# Antibody Fv variants against a Lactobacillales helix-turn-helix regulator

Target, a helix-turn-helix transcriptional regulator from Lactobacillales (possibly one domain of it): MYKYLTEVNFEKNSLEYKNILVKLGKNIKHHRIEQDYSLTDVSVMTDISTSYLSKLENGKAPKPSVYTFLKICIAIKMEPRLLFNKVNLFLL

Starting Fv, numbered sequentially along each chain: VH: QVQLVESGAEVKKPGSSVKVSCKASGGSIRTYEISWVRQAPGQGPEWMGGIDAILGTTKYAPKFQGRVTITADDFAGTVYMELSSLRSEDTAMYYCAKVDSSDDNTFSFVWGKGTTVTVSS VL: QSVLTQPPSVSAAPGQKVTISCSGSSSNIGSGDVSWYQQLPGTAPKLLIYDNDYRPSGIPDRFSGSKSGTSATLGITGLQTGDEADYYCGTGDDSLNEPGVFGGGTKLTVL

Predicted complex (target, then binder):
Amino acid sequence: MYKYLTEVNFEKNSLEYKNILVKLGKNIKHHRIEQDYSLTDVSVMTDISTSYLSKLENGKAPKPSVYTFLKICIAIKMEPRLLFNKVNLFLL
Amino acid sequence: QVQLVESGAEVKKPGSSVKVSCKASGGSIRTYEISWVRQAPGQGPEWMGGIDAILGTTKYAPKFQGRVTITADDFAGTVYMELSSLRSEDTAMYYCAKVDSSDDNTFSFVWGKGTTVTVSS
Amino acid sequence: QSVLTQPPSVSAAPGQKVTISCSGSSSNIGSGDVSWYQQLPGTAPKLLIYDNDYRPSGIPDRFSGSKSGTSATLGITGLQTGDEADYYCGTGDDSLNEPGVFGGGTKLTVL
């Protein structure tokens, strides 16, 4: 077992976690805009409200799921690895 | 990439109104949130208002409330801006712009080509 | 008077670097994301940077953006004569309830 797992202070409401959610959201937003999709387009394709999509893109969505992220990636033709672009857990 | 094109330049007298149209090149503007922004000669841009073309909901800058009306025609795929009670100070370039509004309080703009409205007696 | 404050002009030689500042307040730059626009003479403004530091496709990486507190900065390296333009910052303002407030612009001269 990694020492990292037993000493992790990475909480869902921490500043570190919120900063990661902002990066994930920005990666989605930037890819969506490059593909010329509106929030309304993505909302229709995913059945996710534009309000929730906006919050997710700004790192403000409560408890976003992997399923939600993957639905969005499929809709905007985004390779899932790009969701974590420039995300680095080890440079806290 | 979609380009936005405004209708042709206009010369108007004080007290009249002007109606400018905005279309997406090769298609419908229906899925975009559209703003109107003007720029007087030698000055910075000034946001006038905008519309969500699908929902038909509008928002106006307080400076223009009561003089500006923004509408959409779904069949024509066109957004219109009408500015009434024109004054010489309204002489400017007028742009429609595609808006990214993922944050309600902050827009970024992809600008159309712009059109001149000149108000002179 | 513009809500956001920019220097009226900046200049530098070809190949050099320049920065353009944009000063605001807690109700605008302090709470919102900043965009930068290039306006070449006789043309519409072009989006260079949004979300403080993101370049849309087609914008060279010699353009960069940053934000700190209530101020934002556009950086341009490797200056070219084709970079001579007016540059505007933009963001939203919560106190004015306006999603698009702009600086008065900065004229860049490449000497």

All structures and outcomes here were predicted by a model, and none was measured experimentally.

## Variant 1

The starting Fv, the first parent, received Y to M at heavy position 32, P to R at light 56 and S to V at light 57. Heavy Y32 had hydrogen-bonded to target D36. Light P56 grazed target E34, to which light S57 made a backbone hydrogen bond.

Predicted affinity fell sharply. The model could not place the variant reliably, so no single substitution could be blamed.

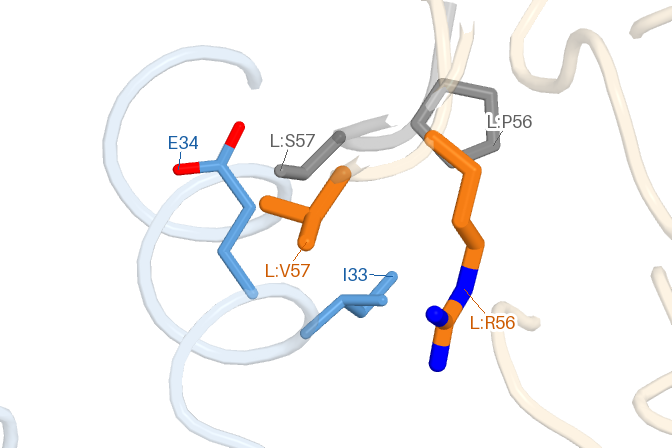
Light S57V and P56R near target I33 and E34, with old side chains gray, new ones orange and target residues blue. Throughout, dashed lines are the polar contacts of just the one model drawn; the text goes by what most predictions agree on, which may be fewer bonds.

## Variant 2

Heavy CDR3 took D to L at position 100 and S to H at 102. D100 had formed a salt bridge with target R32 and packed against I33. S102 hydrogen-bonded to target K29 and made backbone hydrogen bonds with S54 and N58.

Predicted affinity hardly moved, and the parent stayed. L100 kept the I33 contact, H102 kept only the N58 bond, and heavy D103 settled against N58. Light D33 and D51 lost their salt bridges to target K26. Those bridges and the one to R32 were apparently dispensable in this combination.

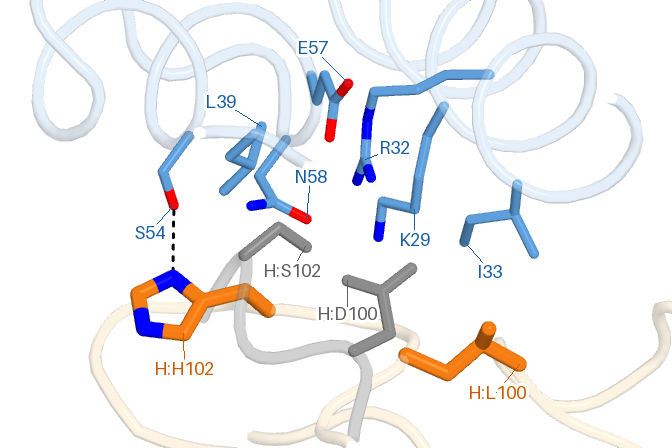
Heavy S102H and D100L among target K29, R32, I33, S54 and N58.

## Variant 3

T to Y at heavy position 31 was paired with P to R at light 56. Heavy T31 had a backbone hydrogen bond with target loop residue S38, while light P56 brushed target E34.

This was a far poorer predicted binder, with no dependable pose. Tyrosine may have crowded the loop, or removing proline may have loosened light CDR2.

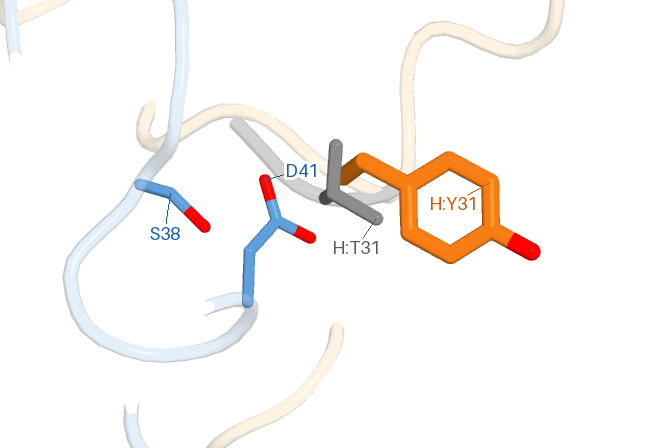
Heavy T31Y overlaid on the parent's pose, beside target S38 and D41.

## Variant 4

The only substitution was N to R at heavy position 105, a CDR3 residue without lasting target contact.

Predicted affinity rose, and this became the parent. R105 made no stable contact either, and light D51 stopped packing against target K26, so the contacts did not explain the gain.

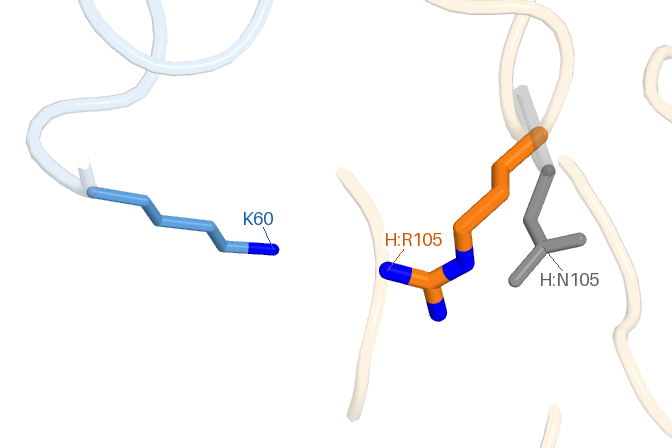
Heavy N105R with target K60.

## Variant 5

The light chain received Y to F at framework position 50 and Y to R at CDR2 position 54. Both tyrosines had rested against target H30, and Y50 also against I33.

Predicted affinity dropped steeply, and no trustworthy pose emerged. Arginine may be a poor replacement for a ring on this lysine-bearing helix, though the missing Y50 hydroxyl could also have mattered.

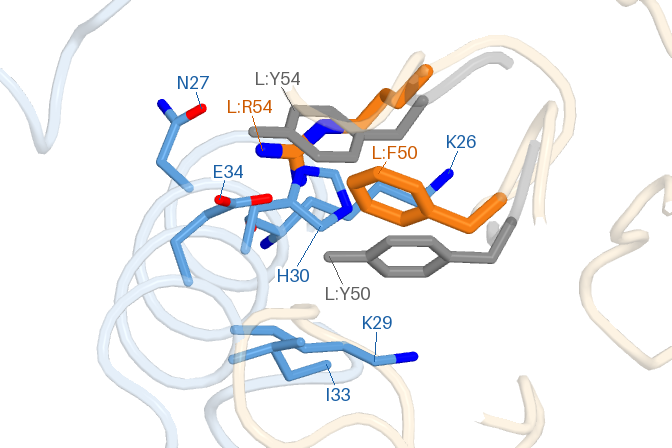
Light Y54R and Y50F overlaid on the parent's pose, near target K26, K29, H30 and I33.

## Variant 6

Next came A to P at heavy position 53 and S to R at heavy 101. A53, in CDR2, had no persistent contact, and S101, in CDR3, only skimmed target L39.

The result was a much poorer predicted binder that the model could not dock convincingly. Proline might have distorted CDR2, or arginine might have fitted badly.

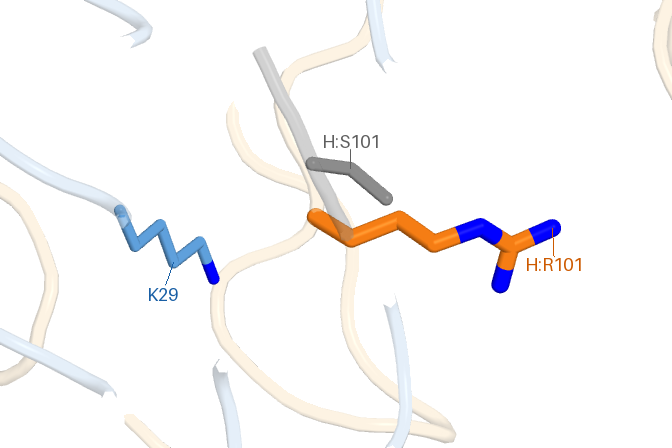
Heavy S101R with target K29.

## Variant 7

The heavy chain took Y to H at position 32 and D to G at 103. Y32 had packed against and hydrogen-bonded to target D36, while D103 lightly touched target S54 and N58.

The pair made a better predicted binder and was carried forward. H32 kept tyrosine's contacts and also bonded to the D36 backbone. G103 made a backbone hydrogen bond with target S54, and heavy F107 now lay against target K29. The smaller ring may have suited the loop, and glycine may have let CDR3 approach more closely, but neither was tested alone.

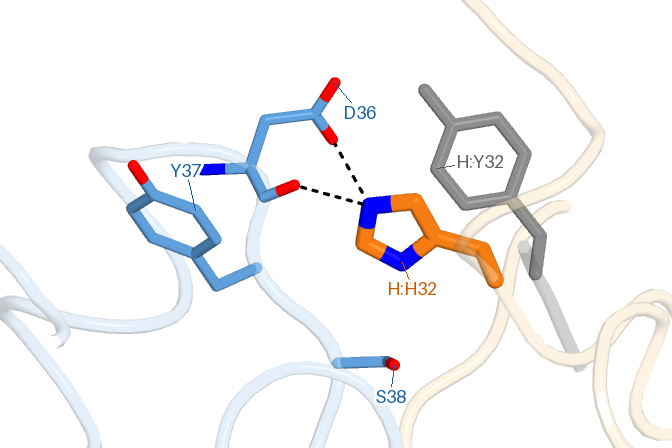
Heavy Y32H beside target D36, Y37 and S38.

## Variant 8

This variant combined T to R at heavy position 31, H to L at heavy 32 and Y to S at light 54. Heavy T31 and H32 had hydrogen-bonded to target S38 and D36, respectively, and light Y54 leaned on target H30.

Predicted affinity fell a long way, leaving no reliable pose. Leucine lacks histidine's polar atoms and serine lacks tyrosine's broad surface, so both the loop and helix contacts may have suffered.

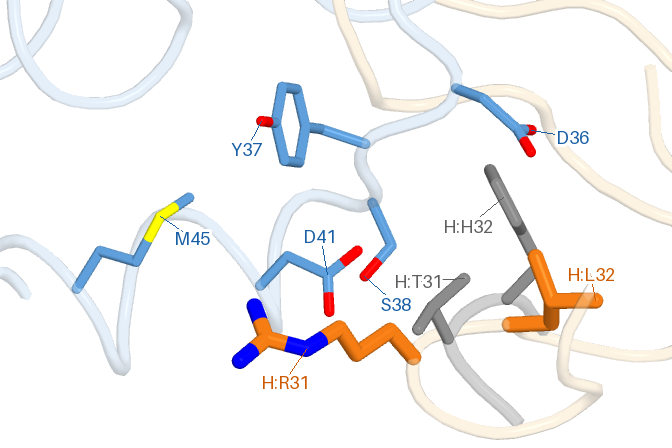
Heavy T31R and H32L overlaid on the parent's pose, near target D36, S38 and D41.

## Variant 9

The heavy substitutions were H to Y at position 32, D to V at 52 and S to L at 101. H32 had engaged target D36, D52 hydrogen-bonded to target T40, and S101 grazed target L39.

It was a far poorer predicted binder. The pose shifted, Y32 scarcely reached D36, and V52 had no stable contact. Heavy I54 left T40. L101 gained a backbone hydrogen bond with target K29, and heavy T31 picked up T40 and D41, but these apparently could not compensate. Tyrosine had reached D36 in earlier designs, so its return alone was an unlikely explanation.

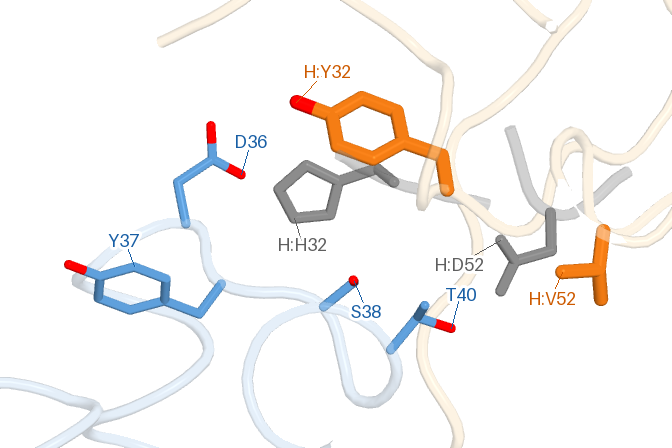
Heavy H32Y and D52V near target D36, S38 and T40.

## Variant 10

H to M at heavy position 32 came with S to K at light 57. Heavy H32 had hydrogen-bonded to target D36, and light S57 to target E34.

Predicted affinity plunged, and the pose was uncertain. Lysine near a glutamate looks attractive, but it may have been too long here, and methionine could not reproduce histidine's polar contacts.

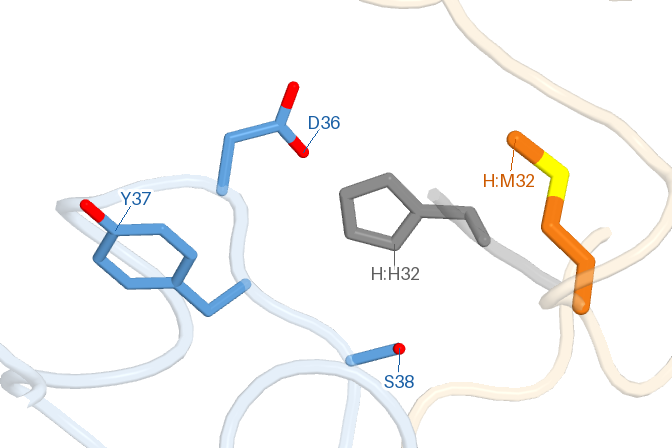
Heavy H32M beside target D36, Y37 and S38.

## Variant 11

S to R at heavy position 101 was tested alone. The serine had made only glancing contact with target L39.

Predicted affinity fell heavily. R101 made a backbone hydrogen bond with target K29, and heavy V2 made one with D36. However, heavy H32 lost its hydrogen bonds to D36 and heavy F107 left K29, suggesting that arginine disturbed this parent's neighboring contacts.

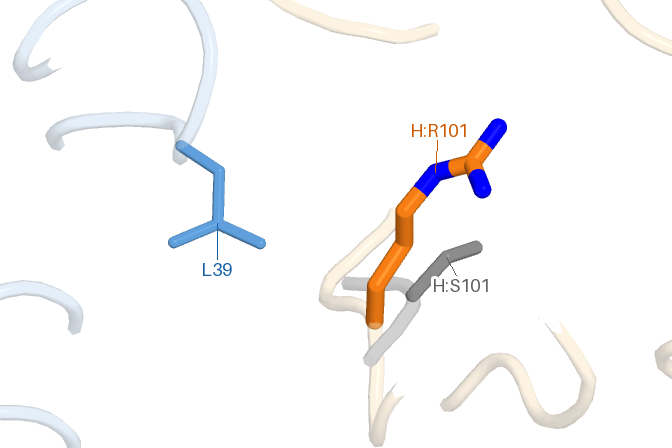
Heavy S101R with target L39.

## Variant 12

The heavy chain received D to Y at position 52, K to D at 98 and S to V at 101. D52 had hydrogen-bonded to target T40, K98 formed a salt bridge with target D36, and S101 brushed target L39.

A much poorer predicted binder resulted, without a credible pose. Placing an aspartate opposite D36 could turn attraction into repulsion, making the charge reversal a plausible but unisolated cause.

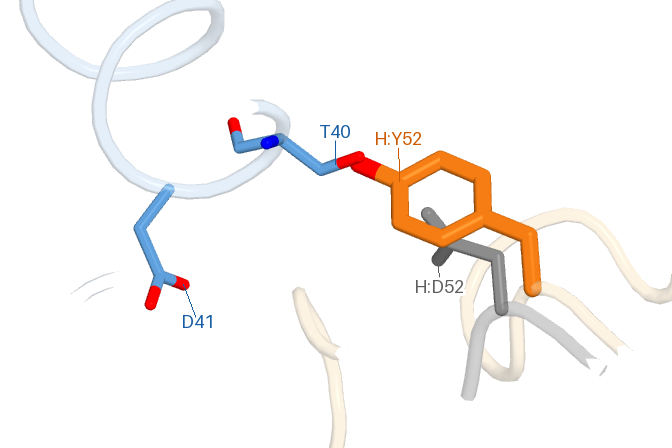
Heavy D52Y overlaid on the parent's pose, beside target T40 and D41.

## Variant 13

D to N at heavy position 100 joined G to A at heavy 103 and S to F at light 57. Heavy D100 had paired with target R32 and packed against I33. Heavy G103 hydrogen-bonded to target S54, and light S57 to target E34.

Predicted affinity fell, and the parent was retained. In a shifted pose, N100 lost the salt bridge, A103 lost the S54 bond, and light F57 kept only the backbone bond to E34. Heavy H32 and I54 lost contacts too, while heavy S101 gained target K29 and heavy D104 gained target K60. Since variant 2 tolerated losing the R32 bridge, the wider rearrangement seemed the likelier cause.

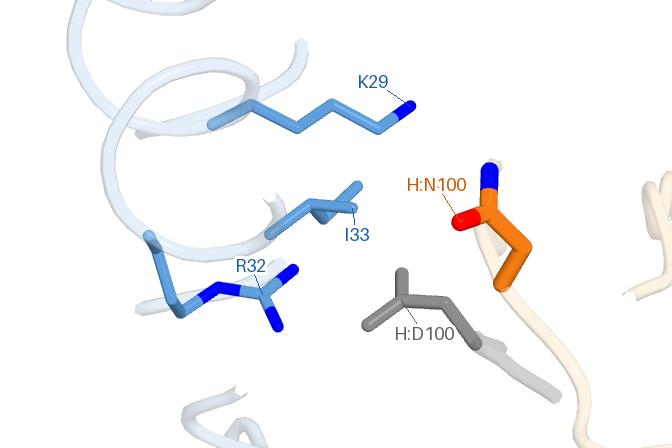
Heavy D100N among target K29, R32 and I33.

## Variant 14

The substitutions were L to Y at heavy position 55, F to L at heavy 109 and S to A at light 31. Heavy L55 had packed against target T40, heavy F109 grazed target D36, and light S31 had no regular contact.

Predicted affinity rose, making this the new parent. Y55 and A31 made no lasting contacts, and L109 just reached target I33. Heavy T31 gained a hydrogen bond to target D41, and heavy S102 to target E57, while heavy H32 lost its hydrogen bonds to D36. The benefit may have come indirectly, through loop positioning, and could not be assigned to one substitution.

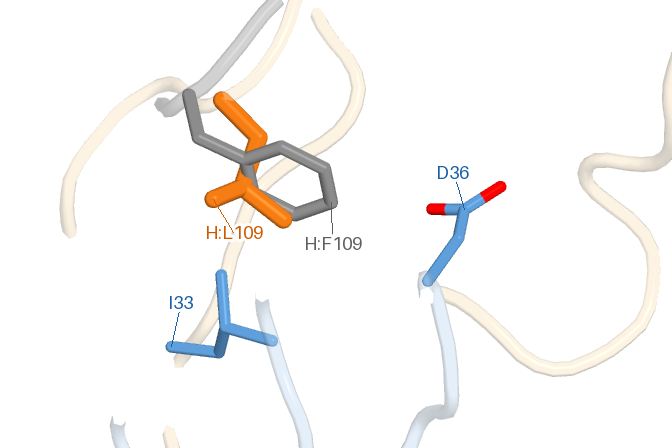
Heavy F109L near target I33 and D36.

## Variant 15

S to R at heavy position 101 was tried on this parent, where the serine had no consistent target contact.

Predicted affinity was essentially unchanged, and the substitution was not kept. R101 again made a backbone hydrogen bond with target K29, while heavy S102 lost target E57. This parent already lacked the heavy H32 hydrogen bonds disrupted in variant 11, which may explain its tolerance.

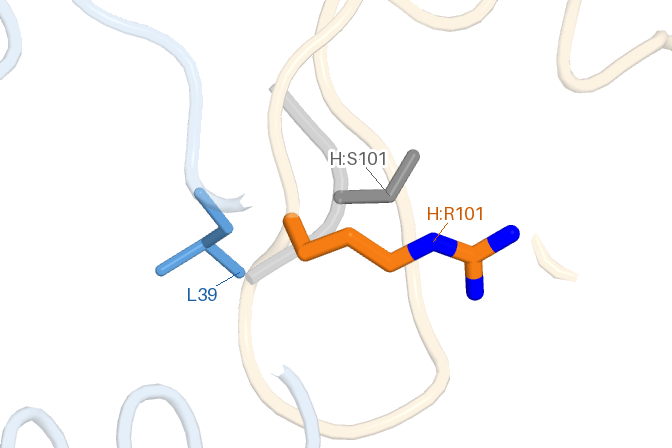
Heavy S101R beside target L39.

## Variant 16

F to V at heavy position 107 accompanied G to S at light 92. Heavy F107 had lain against target K29 and I33, whereas light G92, in CDR3, had no stable contact.

This was neither a better nor a poorer predicted binder, so the parent stayed. Neither new residue held a target contact. Heavy S102 exchanged a hydrogen bond to target E57 for one to S54, light D51 packed against target H30, and light S57 lost a bond to E34. The F107 ring appeared nonessential.

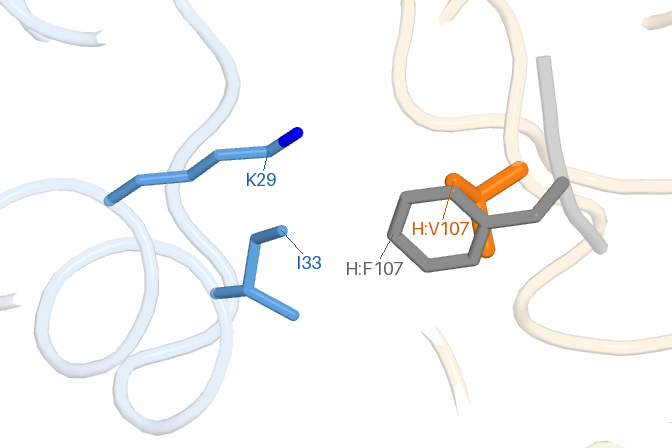
Heavy F107V near target K29 and I33.

## Variant 17

G to S at light position 92 was made alone, at a site with no sustained target contact.

Predicted affinity held level, and the parent was kept. S92 likewise made no contact, and heavy F107 slipped off target K29 at no evident cost.

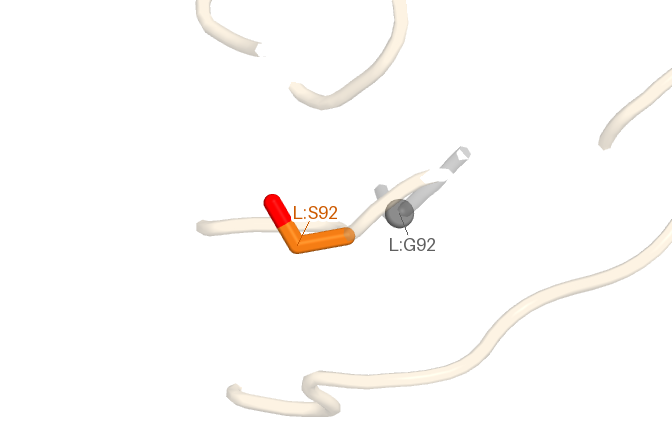
Light G92S, with no target residue close enough to draw.

## The final design and what the target wants

Variant 14 was the best overall and a far better predicted binder than the start, with a confidently modelled interface. It carried heavy Y32H, L55Y, D103G, N105R and F109L, plus light S31A.

Final sequence: VH: QVQLVESGAEVKKPGSSVKVSCKASGGSIRTHEISWVRQAPGQGPEWMGGIDAIYGTTKYAPKFQGRVTITADDFAGTVYMELSSLRSEDTAMYYCAKVDSSGDRTFSLVWGKGTTVTVSS VL: QSVLTQPPSVSAAPGQKVTISCSGSSSNIGAGDVSWYQQLPGTAPKLLIYDNDYRPSGIPDRFSGSKSGTSATLGITGLQTGDEADYYCGTGDDSLNEPGVFGGGTKLTVL

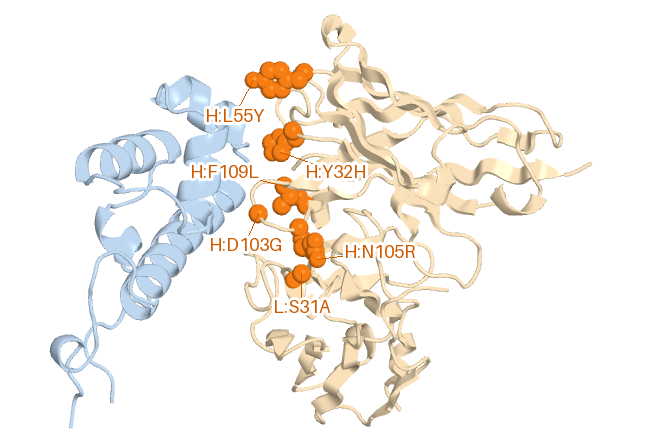
The final complex, with the target pale blue, the binder pale orange and side chains that differ from the start as orange spheres.

Along the target helix from K26 to E34, the predictions favored acids facing the basic residues: light D33 and D51 at K26, light D51 at K29, and heavy D100 at R32. Some of these bridges proved expendable. Aromatic light Y50 and Y54 covered target H30, with Y50 also on I33, and small, polar light S57 bonded to E34.

At target D36 to D41, they favored positive heavy K98 opposite D36, compact, polar heavy T31 and H32 against S38, and hydrophobic heavy I54 on T40. Heavy T31 also bonded to D41. Near target S54, E57 and N58, the favored residues were small, with heavy S102 supplying hydrogen bonds and glycine beside it at 103.

The predictions disfavored variants with a nonpolar residue at heavy 32, a bulky one at heavy 31, an acid at heavy 98, or replacements for heavy D52 or light P56, Y54 and S57. All were tested in combination, so each individual warning is tentative. Arginine at heavy 101 was very costly in one parent and neutral in another, so serine remained the safer predicted choice.